# Shaping a Nanobody Against an MGMT Family Protein

How can a binder grip a surface made mostly of polar and charged groups? Such groups are comfortable in water, so a binder that covers them must offer well-placed partners in return. The target here, an MGMT family protein from Gammaproteobacteria, poses this problem across a site that spans helices and a loop. The binder is a 113-residue nanobody, a single antibody domain whose variable loops are called CDR1, CDR2 and CDR3.

Target sequence: MDKPQKIISVVKLIPKGSVASYGQVADLAGLPRRARLVGKVLREADDSSLPWHRVLRANGTIAFEAQSEQGQHQTARLNQEGIVVVSNKVDLKKYQWQPSLTEILLQLNY

Starting binder sequence: EVQLVESGGGVVQPGGSLRLSCVASRITVSKKSMAWYRQTPGNQRDWLATIETDGSLVYADSVKGRFTVSRDNAKNTVYLQMNSLRPEDTALYYCRDFKGRYWGQGTLVTVSS

A model of the two together, with the target as the first chain:
Amino acid sequence: MDKPQKIISVVKLIPKGSVASYGQVADLAGLPRRARLVGKVLREADDSSLPWHRVLRANGTIAFEAQSEQGQHQTARLNQEGIVVVSNKVDLKKYQWQPSLTEILLQLNY
Amino acid sequence: EVQLVESGGGVVQPGGSLRLSCVASRITVSKKSMAWYRQTPGNQRDWLATIETDGSLVYADSVKGRFTVSRDNAKNTVYLQMNSLRPEDTALYYCRDFKGRYWGQGTLVTVSS
């Protein structure tokens, strides 16, 4: 699998009601320190069913301005999943995805 | 090139209803997150609602409960049903692929007594 497909595969595993940071996605995709590549891949993906809205900055902040259309839309999608957004930020202690290594290896290894 | 043709706007009294239509060309509405926006003079376009490819509906707080987005895949058309209209809903209304860059001409909705 090439690097974009590894990233997409990890993002698809983020469950409804959970979030991940760009760095966490990169780490789980086997691409440490490539958080910027995660952002690029998600912007360029044309699959609107990909749950990119579940990917946030490391401090839990939505990467778009709160008043922008993208920020409002991402907030609304997160709220619809029961994820509380306050001042453009999600409480990672409550909502961050905590997959086991076994879970990741099983779902990505065919 | 993507083309978006909005229609169904008009003049309506407060409390009234309208249904807007958006006929798309060169994109398939079932394969895109299709969204509605509105614009008042001197302001940027505001996002109102999105219908996702899986049929999920997402609304801005200002219209939640009053507006309903839907689509007809056979007609390649997206709809906005607007109920309980208020004077502040007066605006030019647009549809768009949420991740796209193309805008139509819009359709004008005027809510006045």

Every structure and outcome below is a computed prediction, and none has been measured. Numbering runs sequentially along each chain, without an antibody scheme. Each variant is built from, and compared with, the best design so far, called the template.

## 1. R96K

In CDR3, the binder's R96 forms a salt bridge with the target's E69. True or false: with R96K, the binder is predicted to bind less well than the template.

True, and the template stays. K96 makes no lasting contact with the target. Lysine keeps the positive charge, but it probably lacks the reach and broad hydrogen-bonding tip that let arginine meet E69.

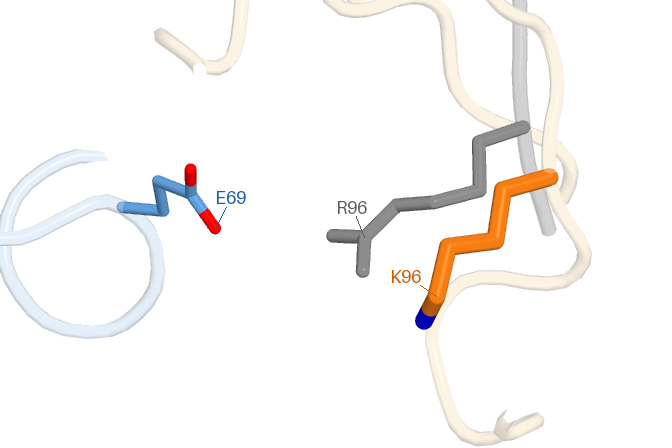
R96K is shown beside the target's E69, with the old side chain in gray, the new one in orange and target residues in blue. Throughout, dashed lines are the polar contacts of just the one model drawn; only those that persist from model to model count as bonds in the text.

## 2. S33G+E52T

The binder's S33, in CDR1, only grazes the target's S48. Its E52, in CDR2, hydrogen-bonds to the target's H73 and lies against R77, forming a salt bridge. Does S33G+E52T reduce predicted affinity?

No, predicted affinity rises, and this variant becomes the template. G33 makes a backbone hydrogen bond to the target's S48, and T52 rests against that serine. Nearby, the binder's K32 gains a salt bridge with D46, T53 a backbone hydrogen bond to S48, and D54 a contact with S49, while F98 leaves H73. Smaller side chains may let the binder settle against the target's loop, though neither mutation can be credited alone.

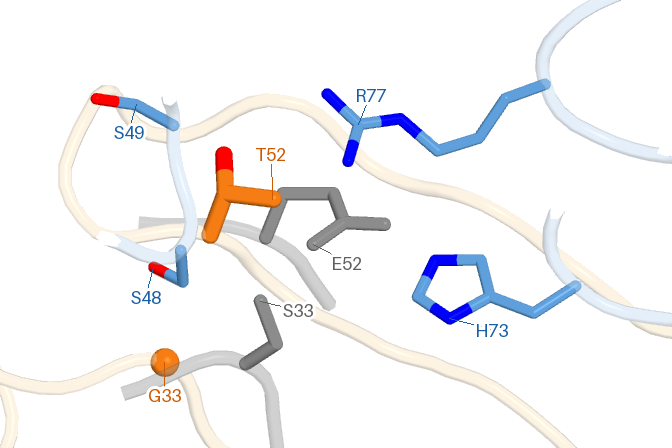
S33G+E52T is shown with the target's S48, S49, H73 and R77.

## 3. K99G

The binder's K99, in CDR3, hydrogen-bonds to the backbone of the target's R43. How does K99G stack up against the template on predicted binding?

It falls behind and is set aside. G99 makes a backbone hydrogen bond to the target's E69. The binder's F98 moves from the target's D46 and D47 to E69 and H73, and the framework residue W47 loses touch with E69. The lysine probably helps hold CDR3 near the target's loop.

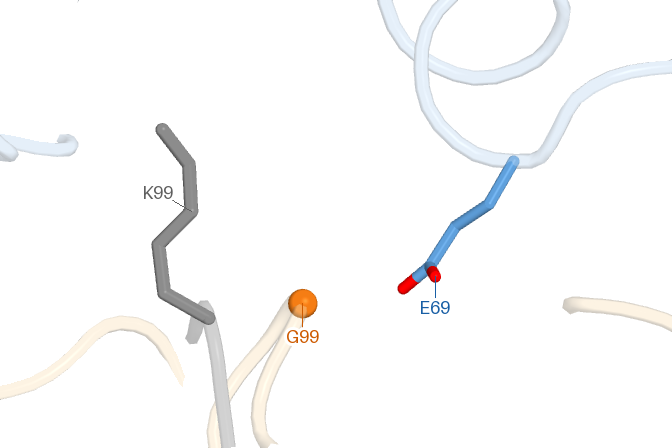
K99G is shown near the target's E69, with the old binder laid onto the new pose.

## 4. Y59A

The binder's Y59, in CDR2, just brushes the target's A76. Suppose a colleague expects Y59A to bind more poorly than the template. Does the prediction agree?

Yes, predicted binding weakens, so Y59 stays. A59 brushes A76 as before, and the binder's F98 loses contact with the target's D47. These small changes hardly explain the result; the tyrosine may support the binder's own structure.

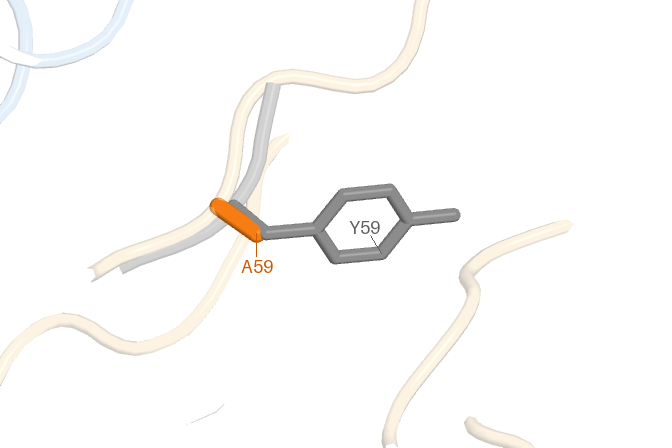
Y59A is shown with no target residue close enough to be drawn.

## 5. L57K

The binder's L57, in CDR2, makes a backbone hydrogen bond to the target's Q80. What does L57K do to predicted affinity?

It leaves it about the same, and the template keeps L57. K57 makes the same bond to Q80, as one might expect of a contact that uses the main chain, and its charge finds no partner.

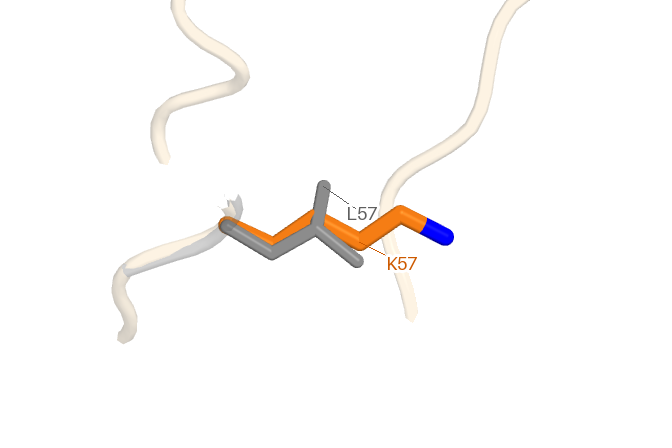
L57K is shown with no target residue near enough to appear.

## 6. K32S+T53S

The binder's K32, in CDR1, forms a salt bridge with the target's D46, and its T53, in CDR2, makes a backbone hydrogen bond to S48. Up, down or flat: where does K32S+T53S take predicted binding?

Down, so neither mutation is kept. S32 only skims the target's S48. S53 keeps the backbone bond and adds hydrogen bonds to D47 and S48, while the binder's W47 loses contact with E69. The missing salt bridge is a plausible cause, but the pairing leaves each mutation's share unknown.

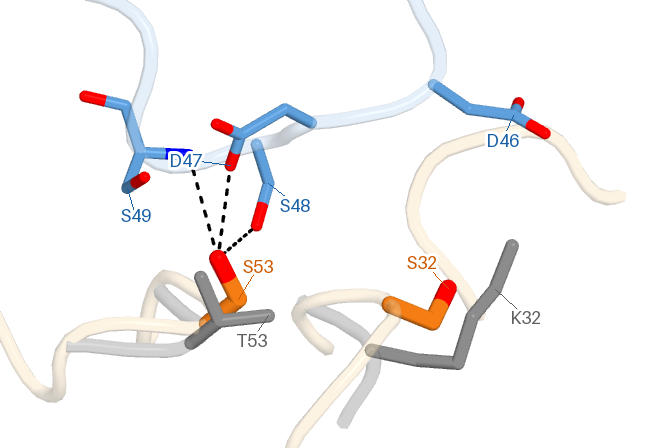
K32S+T53S is shown with the target's D46, D47, S48 and S49.

## 7. T50L

The binder's T50, in CDR2, sits against the target's H73. True or false: with T50L, the binder is predicted to bind less well than the template.

True, and by a large margin, so T50 stays. The variant cannot be placed on the target with confidence, leaving no new contacts to interpret. Leucine may be too long for the space beside H73, and it also lacks threonine's hydroxyl.

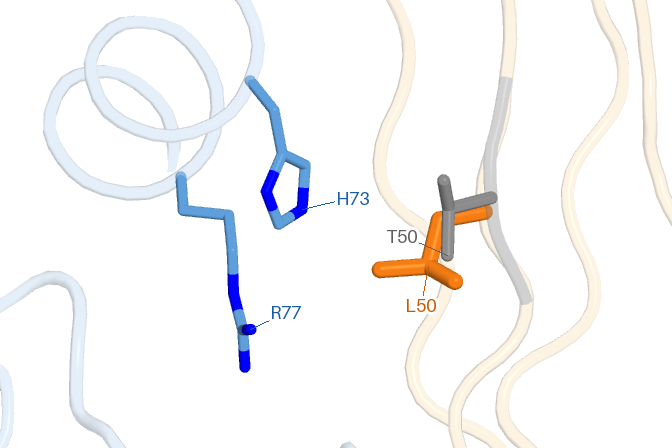
T50L is shown with the target's H73 and R77.

## 8. T52H+F98N

The binder's T52 rests on the target's S48, and its F98, in CDR3, lies along D46, D47 and S48. Does T52H+F98N reduce predicted affinity?

Yes, predicted affinity falls, and the template is unchanged. H52 hydrogen-bonds to the backbone of the target's S48 and touches both S48 and R77, but N98 only grazes E69 and H73. Losing the aromatic ring may cost more than the histidine adds, although the two effects cannot be separated here.

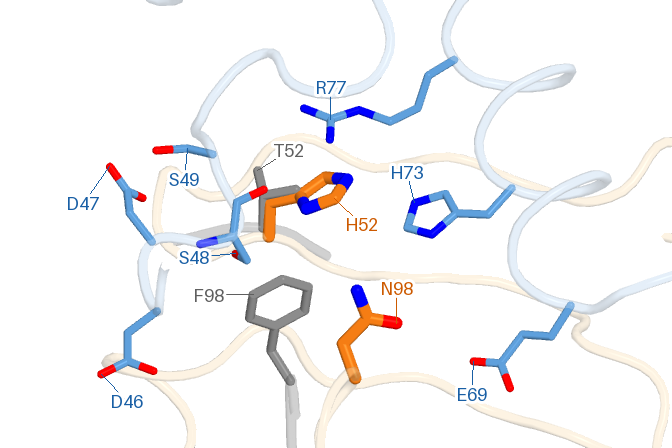
T52H+F98N is shown with the target's D46, D47, S48, S49, E69, H73 and R77.

## 9. F98W

The binder's F98 still lies along the target's D46, D47 and S48. How does F98W compare with the template on predicted binding?

It comes out ahead and becomes the template. W98 nestles against the target's S48, W52 and H73. Its larger ring system seems to bridge the loop and the helices, reaching aromatic partners on the target. The gain comes even though the binder's D97 now sits near the target's D46, another negative charge.

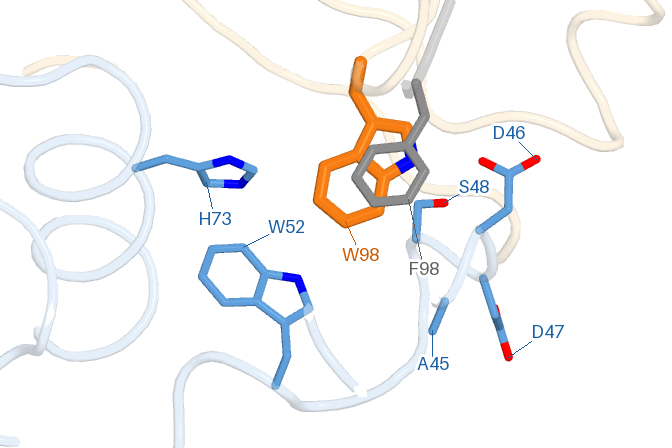
F98W is shown with the target's A45, D46, D47, S48, W52 and H73.

## 10. W98Y

The binder's W98 touches the target's S48, W52 and H73. A colleague thinks W98Y will bind more poorly than the template. Does the prediction bear this out?

No, predicted binding is comparable, and W98 is retained. Y98 lies along the target's D46, D47 and S48, much as phenylalanine does, and the binder's D97 is no longer close to D46. Relief of that repulsion, or the polar hydroxyl, may offset the lost aromatic contacts.

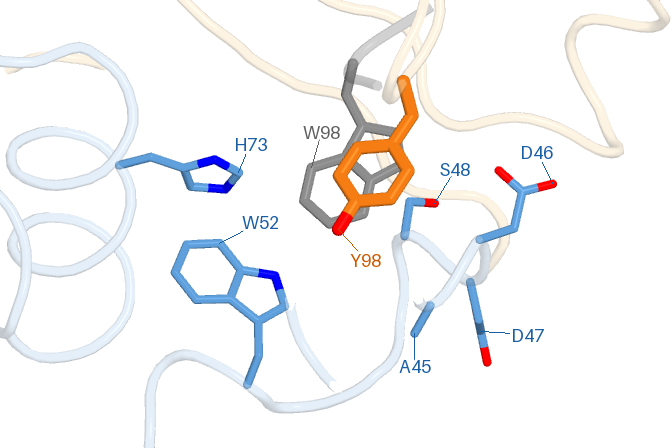
W98Y is shown with the target's A45, D46, D47, S48, W52 and H73.

## 11. G33A+T50P

The binder's G33 makes a backbone hydrogen bond to the target's S48, and its T50 sits against H73. What does G33A+T50P do to predicted affinity?

It lowers it sharply, and both mutations are dropped. No reliable bound arrangement emerges. Alanine adds a methyl group where the chains come close, and proline removes a backbone hydrogen-bond donor and could distort the binder's strand. Either or both may be responsible.

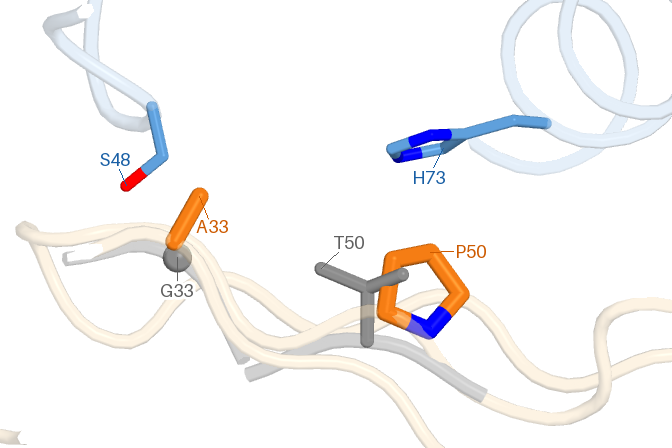
G33A+T50P is shown with the target's S48 and H73, the variant laid onto the earlier design's pose.

## 12. L57F

The binder's L57 meets the target through its backbone hydrogen bond to Q80. Does predicted binding go up, go down or stay flat with L57F?

It goes down, so L57 stays. F57 keeps the bond to Q80, and the contacts do not explain the loss. Since lysine is tolerated here, a bulky, rigid ring may suit the binder's local structure less well than an aliphatic chain.

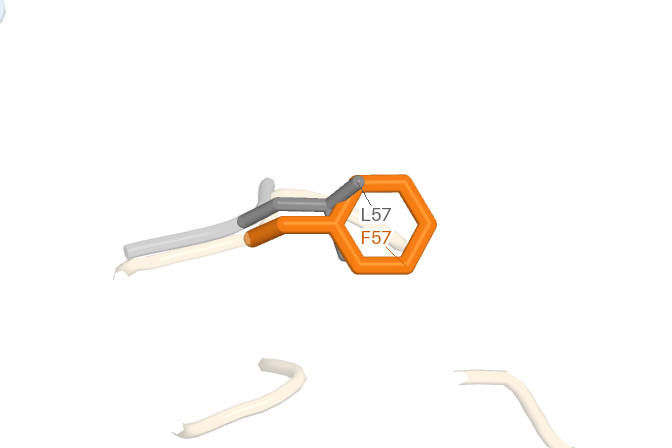
L57F is shown with no target residue within drawing range.

## 13. T53F

The binder's T53 hydrogen-bonds to the target's S48 through both backbone and side chain. True or false: with T53F, the binder is predicted to bind less well than the template.

True, far less well, and the variant is discarded. F53 leans on S48 without hydrogen bonding. The binder's T52 and W98 lose contact with S48, and its D54 loses S49. The ring has no hydroxyl to offer and probably pushes its neighbors off the target's loop.

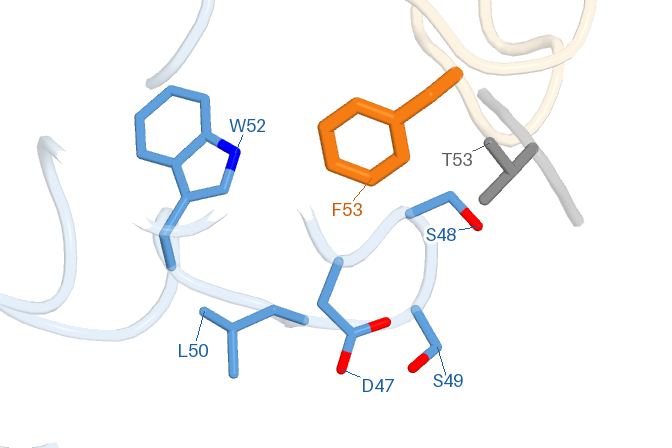
T53F is shown with the target's D47, S48, S49, L50 and W52.

## 14. G33I

The binder's G33 approaches the target's S48 closely enough for a backbone hydrogen bond. Does G33I reduce predicted affinity?

Yes, predicted affinity drops steeply, and G33 stays. The variant finds no dependable position on the target. A branched side chain probably blocks the close approach that glycine allows, which fits the advance with S33G and the setback with G33A, though each of those has a companion mutation.

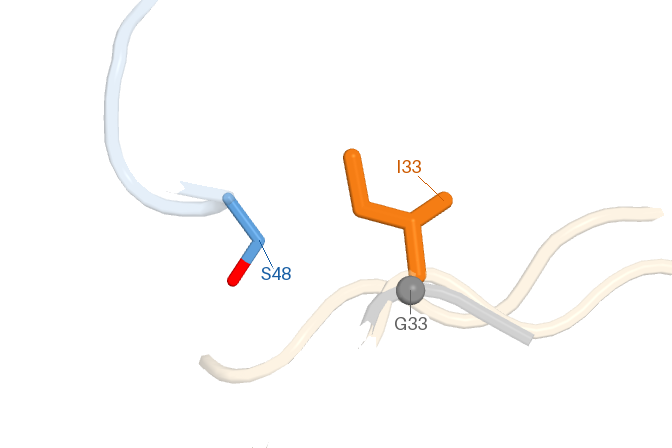
G33I is shown with the target's S48.

## 15. V58I

The binder's V58, in CDR2, lies against the target's H73, A76 and R77. Where does V58I stand against the template on predicted binding?

It is roughly level, and the template keeps V58. I58 touches the same residues. This face of the helix seems to accept either branched, nonpolar side chain, with little to gain from the extra carbon.

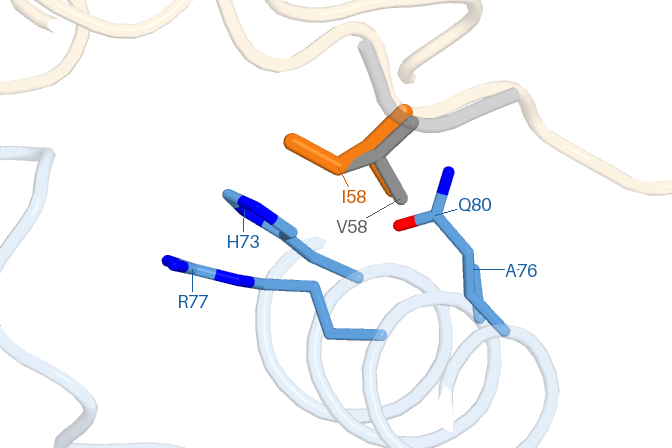
V58I is shown with the target's H73, A76, R77 and Q80.

## 16. S56I

The binder's S56, in CDR2, has no consistent contact with the target. A colleague suspects that S56I binds more poorly than the template. Is that the prediction?

No, it is predicted to bind more strongly and becomes the template. I56 reaches the target's R77, and the binder's K99 gains a contact with D46. Arginine has a nonpolar stalk and a flat face, so isoleucine can probably gain by covering part of it without pairing with its charge.

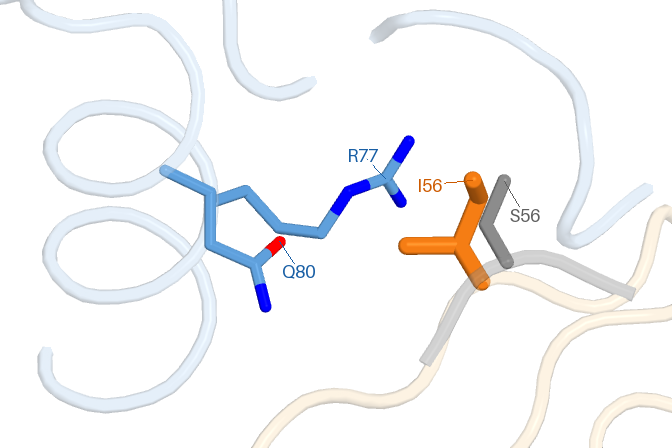
S56I is shown with the target's R77 and Q80.

## 17. T53I+L57R

The binder's T53 hydrogen-bonds to the target's S48 through backbone and side chain, and its L57 makes a backbone bond to Q80. What does T53I+L57R do to predicted affinity?

It reduces it greatly, so the template stands. The binder shifts on the target: I53 touches S48 without hydrogen bonding, and R57 has no lasting contact. The binder's W47 and T50 leave H73, while T52 moves from S48 to H73. Its D54 gains a salt bridge with R77, and I56 reaches Q80. Given T53F and L57K, losing threonine is the likelier cause, though this variant does not isolate it.

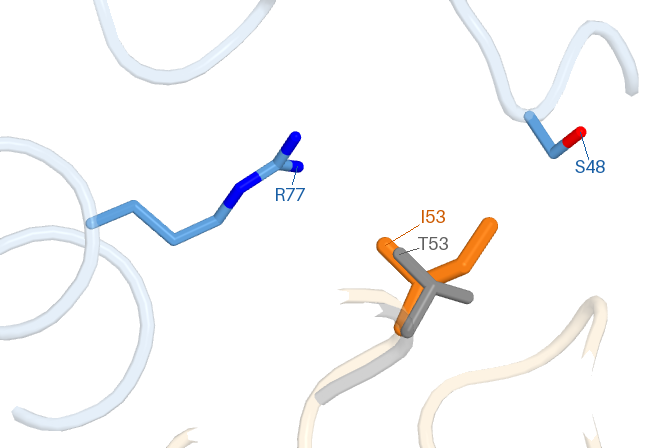
T53I is shown with the target's S48 and R77, the old binder laid onto the new pose.

## 18. K32Y

The binder's K32 forms a salt bridge with the target's D46. Up, down or flat: how does K32Y affect predicted binding?

Far down, and K32 stays. Y32 still touches D46, but a neutral ring cannot form the salt bridge. Together with K32S+T53S, this suggests that the aspartate needs a positive partner.

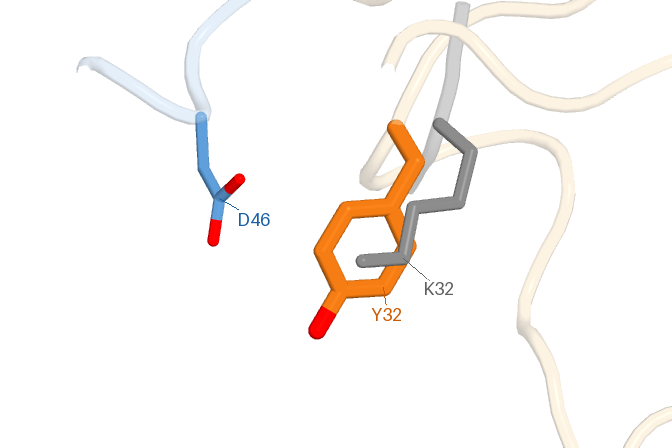
K32Y is shown with the target's D46.

## 19. T52E+L57Y

The binder's T52 rests on the target's S48, and its L57 makes a backbone hydrogen bond to Q80. True or false: with T52E+L57Y, the binder is predicted to bind less well than the template.

True, and the gap is large, so the template stays. E52 regains its hydrogen bond to the target's H73 and salt bridge with R77, and Y57 keeps the bond to Q80. However, the binder's T53 loses its backbone bond to S48, D54 leaves S49, and D97 is no longer near D46. Glutamate may favor the helix at the loop's expense, but L57F suggests that the ring at position 57 could share the blame.

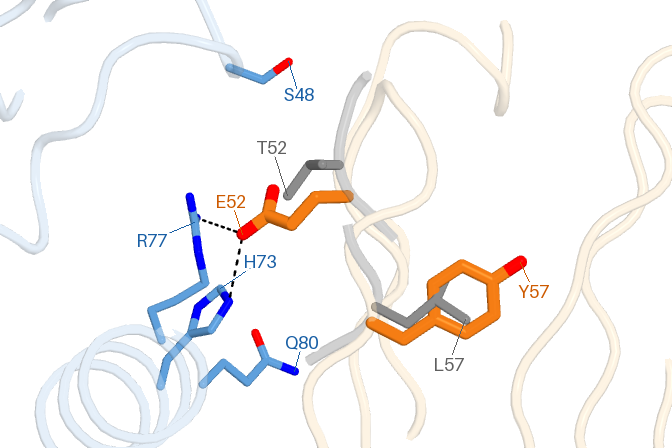
T52E+L57Y is shown with the target's S48, H73, R77 and Q80.

## What this target wants

The best design carries S33G+E52T+F98W+S56I. It is predicted to bind far better than the starting nanobody, and its interface is modelled with confidence.

Final binder sequence: EVQLVESGGGVVQPGGSLRLSCVASRITVSKKGMAWYRQTPGNQRDWLATITTDGILVYADSVKGRFTVSRDNAKNTVYLQMNSLRPEDTALYYCRDWKGRYWGQGTLVTVSS

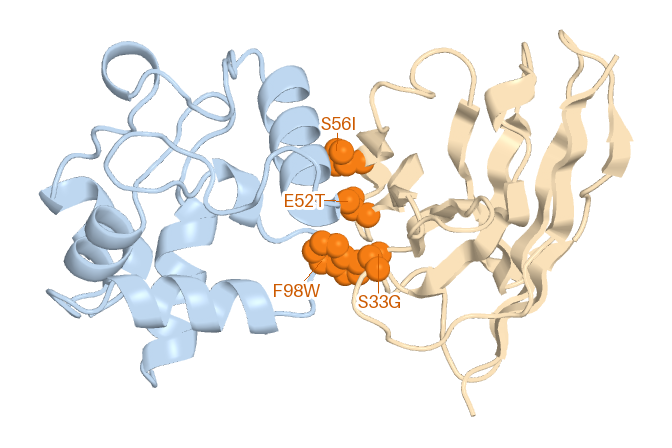
The final complex is shown with the target in pale blue, the binder in pale orange and the side chains that differ from the start as orange spheres.

At the target's loop, the predictions favor a close, polar fit. The binder's K32 pairs with D46, and its K99 touches D46 and hydrogen-bonds to the backbone of R43 and A45. Around the target's S48, the favored binder residues are glycine at 33, a compact threonine at 52 and a hydrogen-bonding threonine at 53, with D54 resting on S49. Binder position 98 does best with tryptophan or tyrosine.

On the target's helices, the predictions favor arginine at binder position 96 for E69, a small threonine at 50 against H73, and branched nonpolar side chains near R77: isoleucine at 56 and valine or isoleucine at 58. Binder position 57 bonds to Q80 through its backbone and accepts leucine or lysine. The binder's framework residues Y37 and W47 also meet E69, with W47 extending to Q72 and H73, but neither is varied here.

The predictions argue against adding bulk at binder positions 33, 50 and 53, placing a ring at 57, trimming Y59, or replacing K32, R96 or K99 in the ways tried. A salt bridge with the target's R77 does not appear worth having if it costs the hold on the loop around S48.